# Substitutions in a minibinder against a 4Fe-4S double cluster binding domain-containing protein

The target is a 4Fe-4S double cluster binding domain-containing protein from Oscillospiraceae, possibly a single domain of it. Its site spans helices, strands and loops, mixing hydrophobic patches with acidic residues and arginines.

Target sequence: MNLLSTKELSELLYEQGAGLVGFGDMAGLSYDGLDRTVALAVPLPAETVEGIAAGPTREYFQQYHALNEKLDRLAEAAAEYIVQHGFRAVAQTTTVVVENAGYHTAVPHKTCCTRAGLGWIGKNALLVTPEYGSAVRLSSVLTDGEFDSYGQAIDASRCGSCKNCTESCPGKAITGTLWDITTEREQLVDVEACRKAARKLAAERIQEEITLCGKCIQVCPYTQRYLKRSEKSHEI

Starting 69-residue minibinder: QRFFSPEFFRERFRLFREIYSKYLQYPSRERKRLVLEEIGRRDPEFGEFLRDNYEEVVEILERLFFLNQ

Predicted starting complex, target first:
């Protein structure tokens, strides 16, 4: 069997600025024989995350664009590596997604991330990682190639009894439901209530007609752990 | 016009993202003017399309951020 080297691919991606790289078996959650994934995350800078406690900032708006572009390049690099090794690969980049009806990835990035063991889906309907909390931007690649090793899939929430995001949401959009692999997004979050509140905050705080908030990211205890580590690193 | 032709839009969407991101520090109206001016120079056909479709393209980009976290 011709196996793709996770060590070699991870080193390539980390050198290009990935924050987290994982490899997952989709276990029937994909399509068209593309049954494996490369899951990618990059962290929001800690100072950007500290700044969104009261809602979106222009720096946060700029970071979303910059990090999304970086993730597209990372996904393309991973897909190129896989194709050069004789397999099919679909980088789920923003350019590919924009061609789809509804503007969704064929398989959600956060689903790929849970199969790769990078995190779970929180009560806030975002990926939560031990390393960066929910302060990450995500991308992914789908492939028919076989990797030499896989992350351990995470099938259920580790949020426990925490209510921080639920109680802080300006749209009261977060239901407080604990996620598992059968949970629909609508059971976690009222998407329209979230969108309405986020657009109001963005208009008020940065004079933009966009859906951008960030409060549920900032208040997450796992995100706060990342912020504390970053403060200690800057004390020198 | 041919807003959803895959080949027509794919390369131009990358250009839009590049130029739009360049002016994110500017207020929305001024950013629109600068984006249309620069894209008009680099790709006149796309610039003409954007004159009538700028806000729709921005909404697509913002939906990509919101729907795919």
């Amino acid at each position: 069997m011709n196996l793709l080297s996770t060590k070699e691919l991870s080193e390539l991606l980390y050198e290009q600025g990935a924050g987290l790289v994982g490899f997952g078996d989709m276990a029937g959650l994909s399509y068209d024989g593309l049954d494996r994934t490369v899951a990618l995350a990059v962290p929001l800078p800690a100072e950007t995350v500290e700044g969104i406690a009261a809602g979106p900032t222009r720096e946060y708006f700029q970071q979303y664009h910059a990090l999304n572009e970086k993730l597209d390049r990372l996904a393309e690099a991973a897909a190129e590596y896989i194709v050069q090794h004789g397999f099919r690969a679909v980088a789920q980049t923003t350019t590919v997604v924009v061609e789809n009806a509804g503007y969704h990835t064929a398989v959600p990035h956060k689903t790929c991330c849970t199969r790769a063991g990078l995190g779970w889906i929180g009560k806030n309907a975002l990926l939560v990682t031990p390393e960066y909390g929910s302060a990450v931007r995500l991308s992914s690649v789908l492939t028919d190639g076989e990797f030499d090793s896989y992350g351990q899939a995470i099938d259920a929430s580790r949020c426990g009894s925490c209510k921080n995001c639920t109680e802080s949401c300006p749209g009261k959009a977060i239901t407080g439901t604990l996620w598992d692999i059968t949970t629909e997004r609508e059971q976690l979050v009222d998407v329209e209530a979230c969108r309405k509140a986020a657009r109001k905050l963005a208009a008020e705080r940065i004079q933009e007609e966009i859906t951008l908030c960030g409060k549920c990211i900032q208040v997450c205890p796992y995100t706060q752990r990342y912020l504390k580590r970053s403060e200690k690193s800057h004390e020198i | 016009q041919r807003f959803f032709s895959p080949e027509f839009f794919r390369e131009r969407f990358r250009l839009f993202r590049e130029i739009y991101s360049k002016y994110l520090q500017y207020p929305s109206r001024e950013r629109k003017r600068l984006v249309l001016e620069e894209i008009g120079r680099r790709d006149p056909e796309f610039g003409e399309f954007l004159r009538d479709n700028y806000e729709e393209v921005v909404e697509i980009l913002e939906r990509l951020f919101f729907l795919n976290q």

All structures and binding outcomes here come from computation, and none from measurement. Each mutant is made from, and compared with, the best design so far, called the reference.

## p.Tyr20Met/p.Asn68Lys

What happens when binder helices 1 and 3 change together? Predicted affinity falls sharply. Binder Tyr20 lies against target Phe61 and His65, while binder Asn68 hydrogen-bonds to the target backbone at Tyr103 and Thr105. The mutant cannot be placed reliably, and either substitution could be responsible.

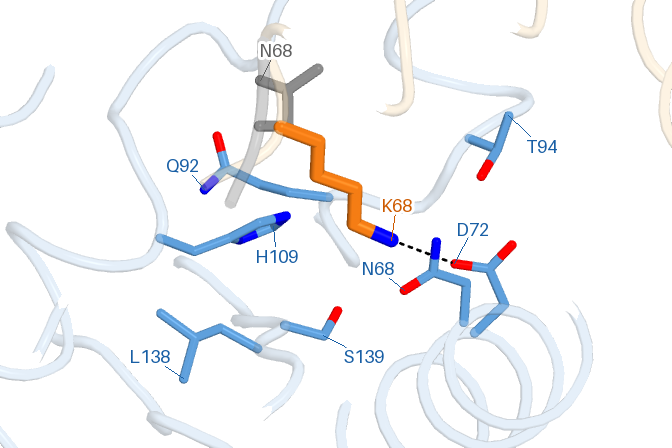
Binder p.Asn68Lys, old side chain gray and new orange, with target residues including Asp72, His109 and Leu138 in blue. Here and below, any dashes link polar atoms that lie close in one sampled model; a bond that most other predictions lack is treated as absent in the text.

## p.Arg31Gly

How does glycine fare in helix 2? The modelled interaction gets much weaker. Binder Arg31 forms a salt bridge with target Glu208, despite the like charge of target Arg58 nearby. No dependable pose emerges with glycine, which removes the side chain and may loosen the helix.

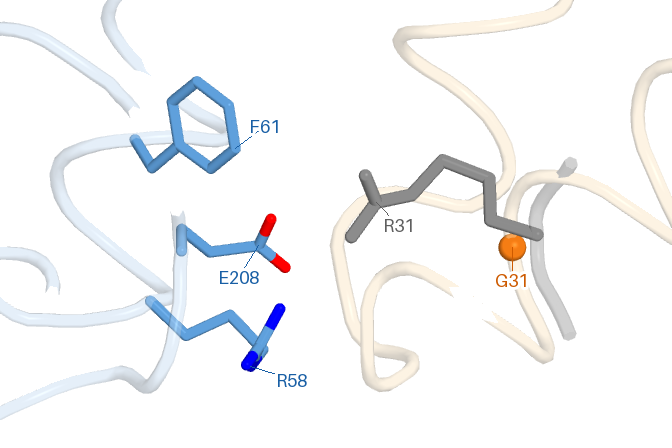
Binder p.Arg31Gly with target Arg58, Phe61 and Glu208.

## p.Arg10Ala/p.Phe65Ser

What do smaller residues in helices 1 and 3 do? Predicted affinity rises, and this mutant becomes the reference. Binder Ala10 gives up a salt bridge with target Glu99 but rests against target Val98 and Glu99. Binder Phe65 touched target Tyr64, His65 and Asn68; serine keeps the Tyr64 contact and hydrogen-bonds to target Asn68 and, through its backbone, Arg137. A polar residue may suit this spot, but neither substitution can be credited alone.

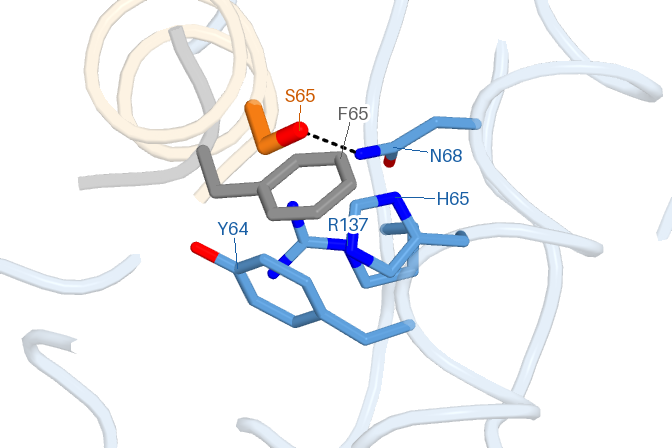
Binder p.Phe65Ser with target Tyr64, His65, Asn68 and Arg137.

## p.Ile60Leu

Does moving a side-chain branch in helix 3 matter? The mutant is inferior by the score. Both isomers touch target Tyr103, so the contacts leave the difference unexplained.

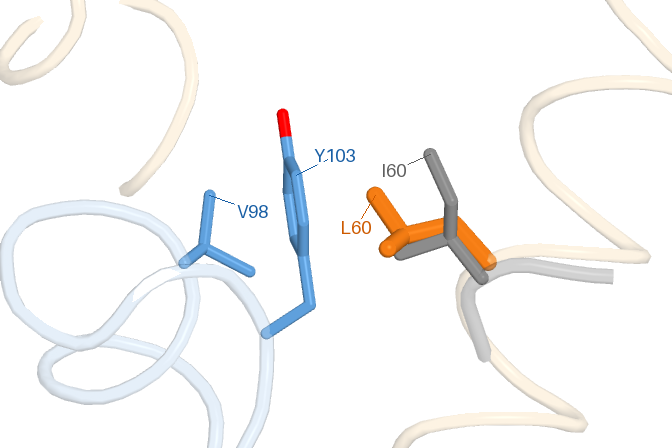
Binder p.Ile60Leu with target Val98 and Tyr103.

## p.Glu62Ala

What follows from alanine at this helix 3 position? Predicted affinity is far lower. Binder Glu62 pairs with target Arg199 and lies against target Ile210. Alanine has neither the reach nor a polar group, which may be why no reliable complex is predicted.

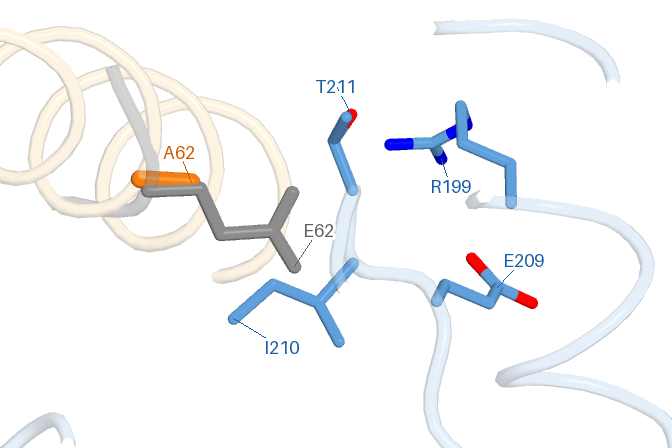
Binder p.Glu62Ala with target Arg199, Ile210 and Thr211.

## p.Ala10His/p.Arg31His

How do histidines fare in helices 1 and 2? The pair is predicted to be very harmful. Binder Ala10 sits against target Val98 and Glu99, and binder Arg31 now touches target Phe61 as well as Glu208. The mutant's placement is uncertain, and the two effects cannot be separated.

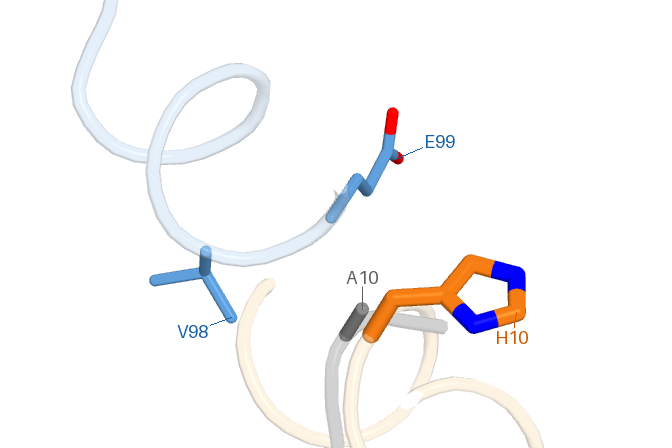
Binder p.Ala10His with target Val98 and Glu99.

## p.Ser21Asp/p.Leu64Glu

What if helices 1 and 3 each receive an acid? Predicted affinity falls steeply, with no trustworthy pose. Binder Ser21 hydrogen-bonds to target Glu69, and binder Leu64 nestles among target Thr94, Val97, Val98 and Tyr103. Repulsion at the first site and a buried charge at the second are both plausible causes.

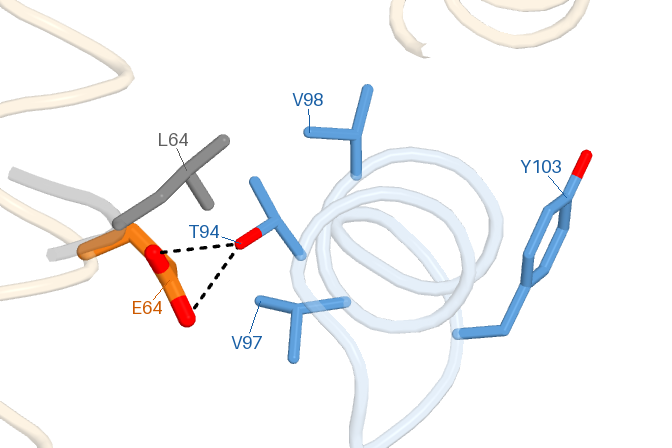
Binder p.Leu64Glu with target Thr94, Val97, Val98 and Tyr103.

## p.Leu24Pro

What does proline do in the loop after helix 1? The mutant is far inferior by the score. Binder Leu24 covers target Phe61, Gln62 and His65, and its backbone hydrogen-bonds to target Arg58. Proline may distort this loop, though there is no reliable structure to confirm it.

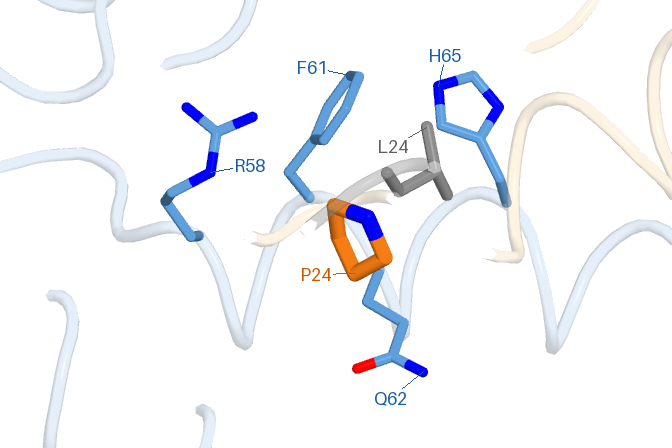
Binder p.Leu24Pro with target Arg58, Phe61, Gln62 and His65.

## p.Ala10Gly/p.Glu62Gln

What about glycine in helix 1 with an amide in helix 3? The pair is predicted to be harmless, and the reference stays. Binder Gly10 only grazes the target. Binder Gln62 keeps touching target Ile210 and trades the salt bridge with target Arg199 for a hydrogen bond to the backbone of target Glu209, suggesting that a neutral polar group can serve here.

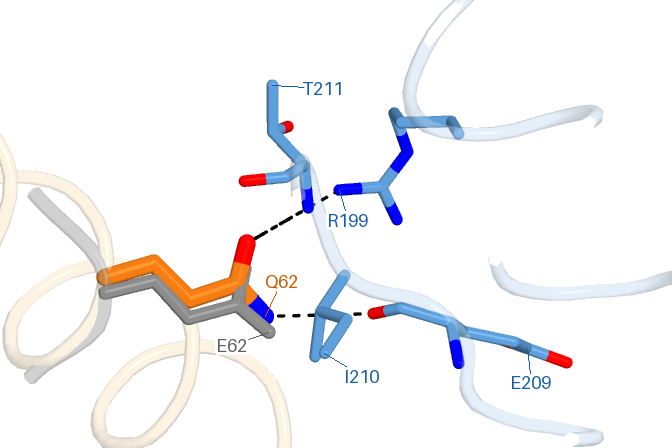
Binder p.Glu62Gln with target Arg199, Glu209 and Ile210.

## p.Arg31Lys

How does lysine compare with arginine in helix 2? Predicted affinity is much lower. Binder Lys31 keeps the salt bridge with target Glu208 and stays near target Arg58, but loses contact with target Phe61. Together with the glycine and histidine mutants, this suggests that arginine's broad, flat end matters beyond its charge.

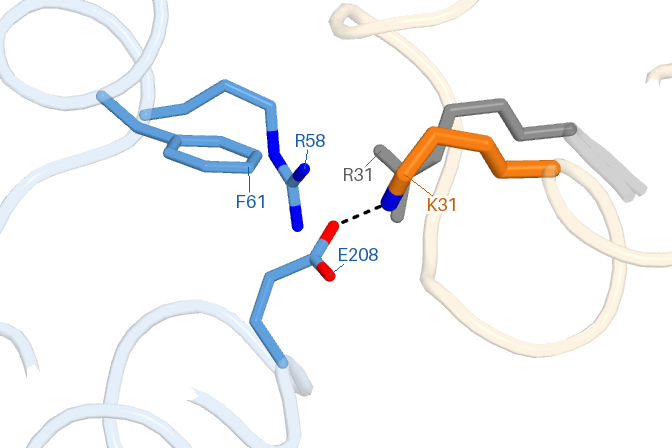
Binder p.Arg31Lys with target Arg58, Phe61 and Glu208.

## p.Leu24Glu/p.Gln69His

What comes of changing a loop residue and the C-terminus? The modelled interaction gets far weaker, leaving no credible pose. Glutamate brings charge where binder Leu24 meets target Phe61. Histidine replaces binder Gln69, which touches target Leu126, Leu127 and Leu138 and hydrogen-bonds to the target backbone. Either change might account for the loss.

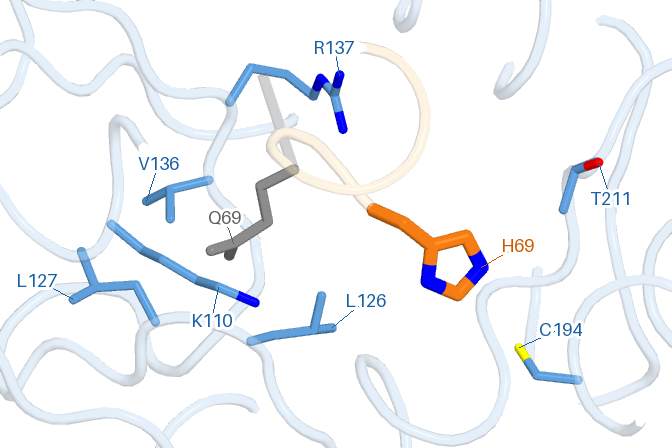
Binder p.Gln69His with target Leu126, Leu127, Val136 and Arg137.

## p.Gln25Asn

Does a shorter amide in the loop after helix 1 make a difference? Predicted affinity is about unchanged, so the reference stands. Binder Gln25 only brushes target Arg58 and Gln62. Asparagine hydrogen-bonds to the latter, and binder Glu62 gains bonds to target Thr211, but extra contacts need not improve a prediction.

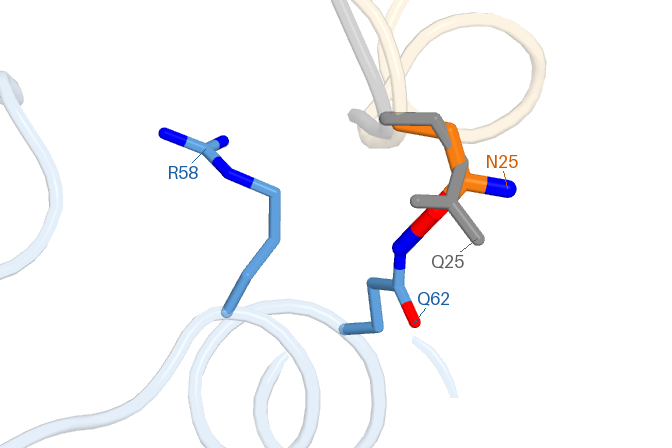
Binder p.Gln25Asn with target Arg58 and Gln62.

## p.Tyr26Glu/p.Gln69Asp

How do acids fare in that loop and at the C-terminus? They are predicted to be very harmful, and the pose becomes uncertain. Binder Tyr26 only skims target Arg58 and Glu208, whereas binder Gln69 lies against target leucines that may disfavor aspartate. Still, neither substitution is tested alone.

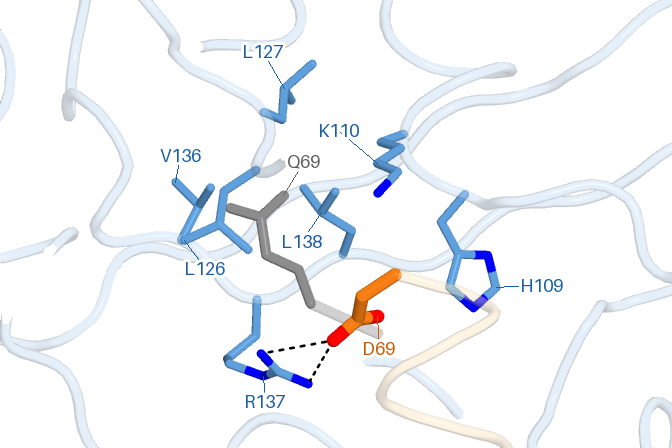
Binder p.Gln69Asp with target Leu126, Leu127, Arg137 and Leu138.

## p.Asn68Trp

What does tryptophan do at the end of helix 3? Predicted affinity falls a long way. Binder Asn68 hydrogen-bonds to target Asn68 and His109, and backbone to backbone with target Leu138. Tryptophan instead leans on target Val97 and Ala106, while binder Glu62 loses its salt bridge. The new packing apparently cannot replace the polar contacts.

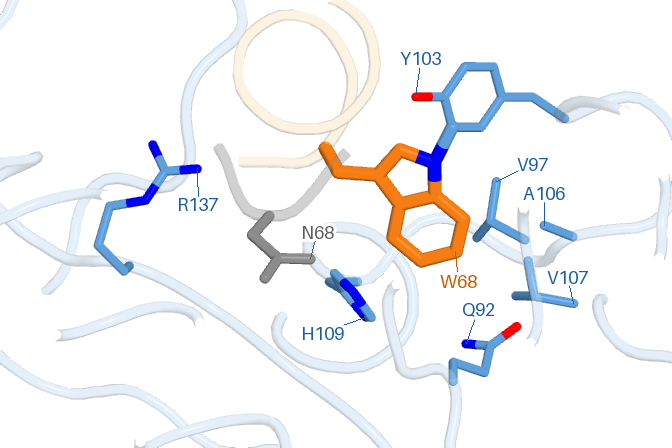
Binder p.Asn68Trp with target Val97, Ala106 and His109.

## p.Leu64Ile

How does isoleucine compare with leucine here in helix 3? It is superior by the score and is carried forward. Both touch target Thr94, Val97, Val98 and Tyr103. Nearby, binder Phe66 gains contact with target Val191, the backbone of binder Leu67 bonds to target Arg185, and binder Asn68 gains a bond to target Tyr103 while losing one to Leu138. The benefit may come from reseating the helix.

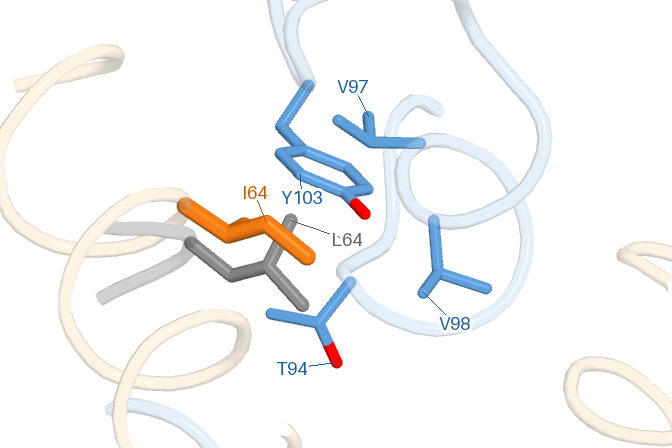
Binder p.Leu64Ile with target Thr94, Val97, Val98 and Tyr103.

## p.Glu62Asp

What does a shorter acid do in helix 3? The modelled interaction gets stronger, giving a new reference. In the preceding one, binder Glu62 hydrogen-bonds to target His65 and touches target Ile210. Aspartate keeps the latter contact, forms salt bridges with target Arg195 and Arg199, and hydrogen-bonds to target Thr211. Its length seems to position the charge better.

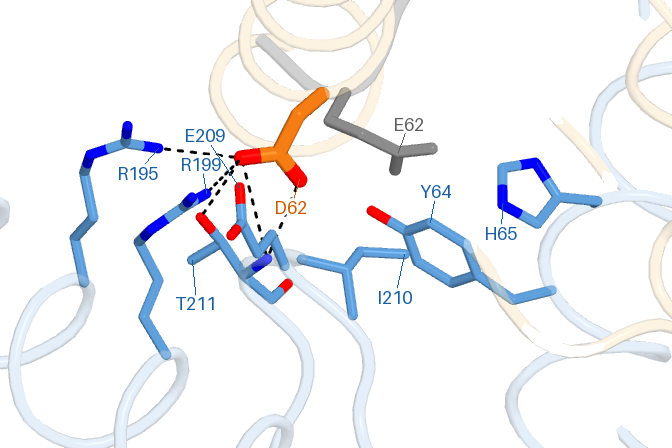
Binder p.Glu62Asp with target Arg195, Arg199, Ile210 and Thr211.

## p.Leu24Ile

And isoleucine in the loop after helix 1? Predicted affinity holds about level, and the substitution is not kept. Binder Ile24 still covers target Phe61, Gln62 and His65 but lacks the backbone bond to target Arg58, so hydrophobic packing probably matters more than that bond.

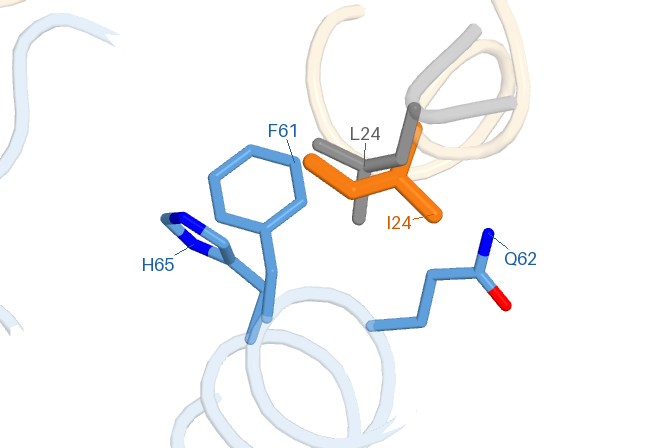
Binder p.Leu24Ile with target Phe61, Gln62 and His65.

## What this target wants from a binder

The best design carries p.Arg10Ala/p.Glu62Asp/p.Leu64Ile/p.Phe65Ser, and its predicted affinity is far higher than that of the starting design.

Final sequence: QRFFSPEFFAERFRLFREIYSKYLQYPSRERKRLVLEEIGRRDPEFGEFLRDNYEEVVEILDRISFLNQ

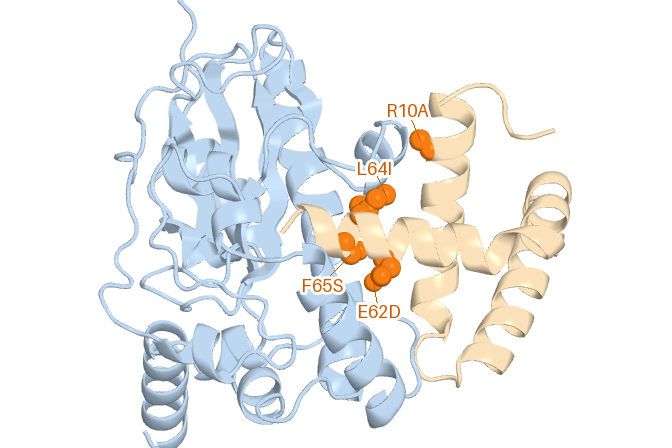
The final complex, with the target pale blue, the binder pale orange and side chains that differ from the start as orange spheres.

In binder helix 3, the predictions favor a polar residue at 62, preferably aspartate facing target Arg195 and Arg199. They also favor isoleucines at 60 and 64 against target Tyr103, and a hydrogen-bonding asparagine at 68. Elsewhere on the binder they favor arginine at 31, leucine or isoleucine at 24 and, less certainly, glutamine at 69. Ala10 and Ser65 are supported only as a pair.

Binder Phe9, Phe13 and Phe66 add hydrophobic packing, and binder Arg14 and Arg17 pair with target Glu76 and Asp72, though none of these is varied.

The predictions disfavor replacing binder Arg31, even with lysine, and placing proline at 24, leucine at 60, alanine at 62 or tryptophan at 68. Paired substitutions also suggest keeping acids away from the target's hydrophobic patches.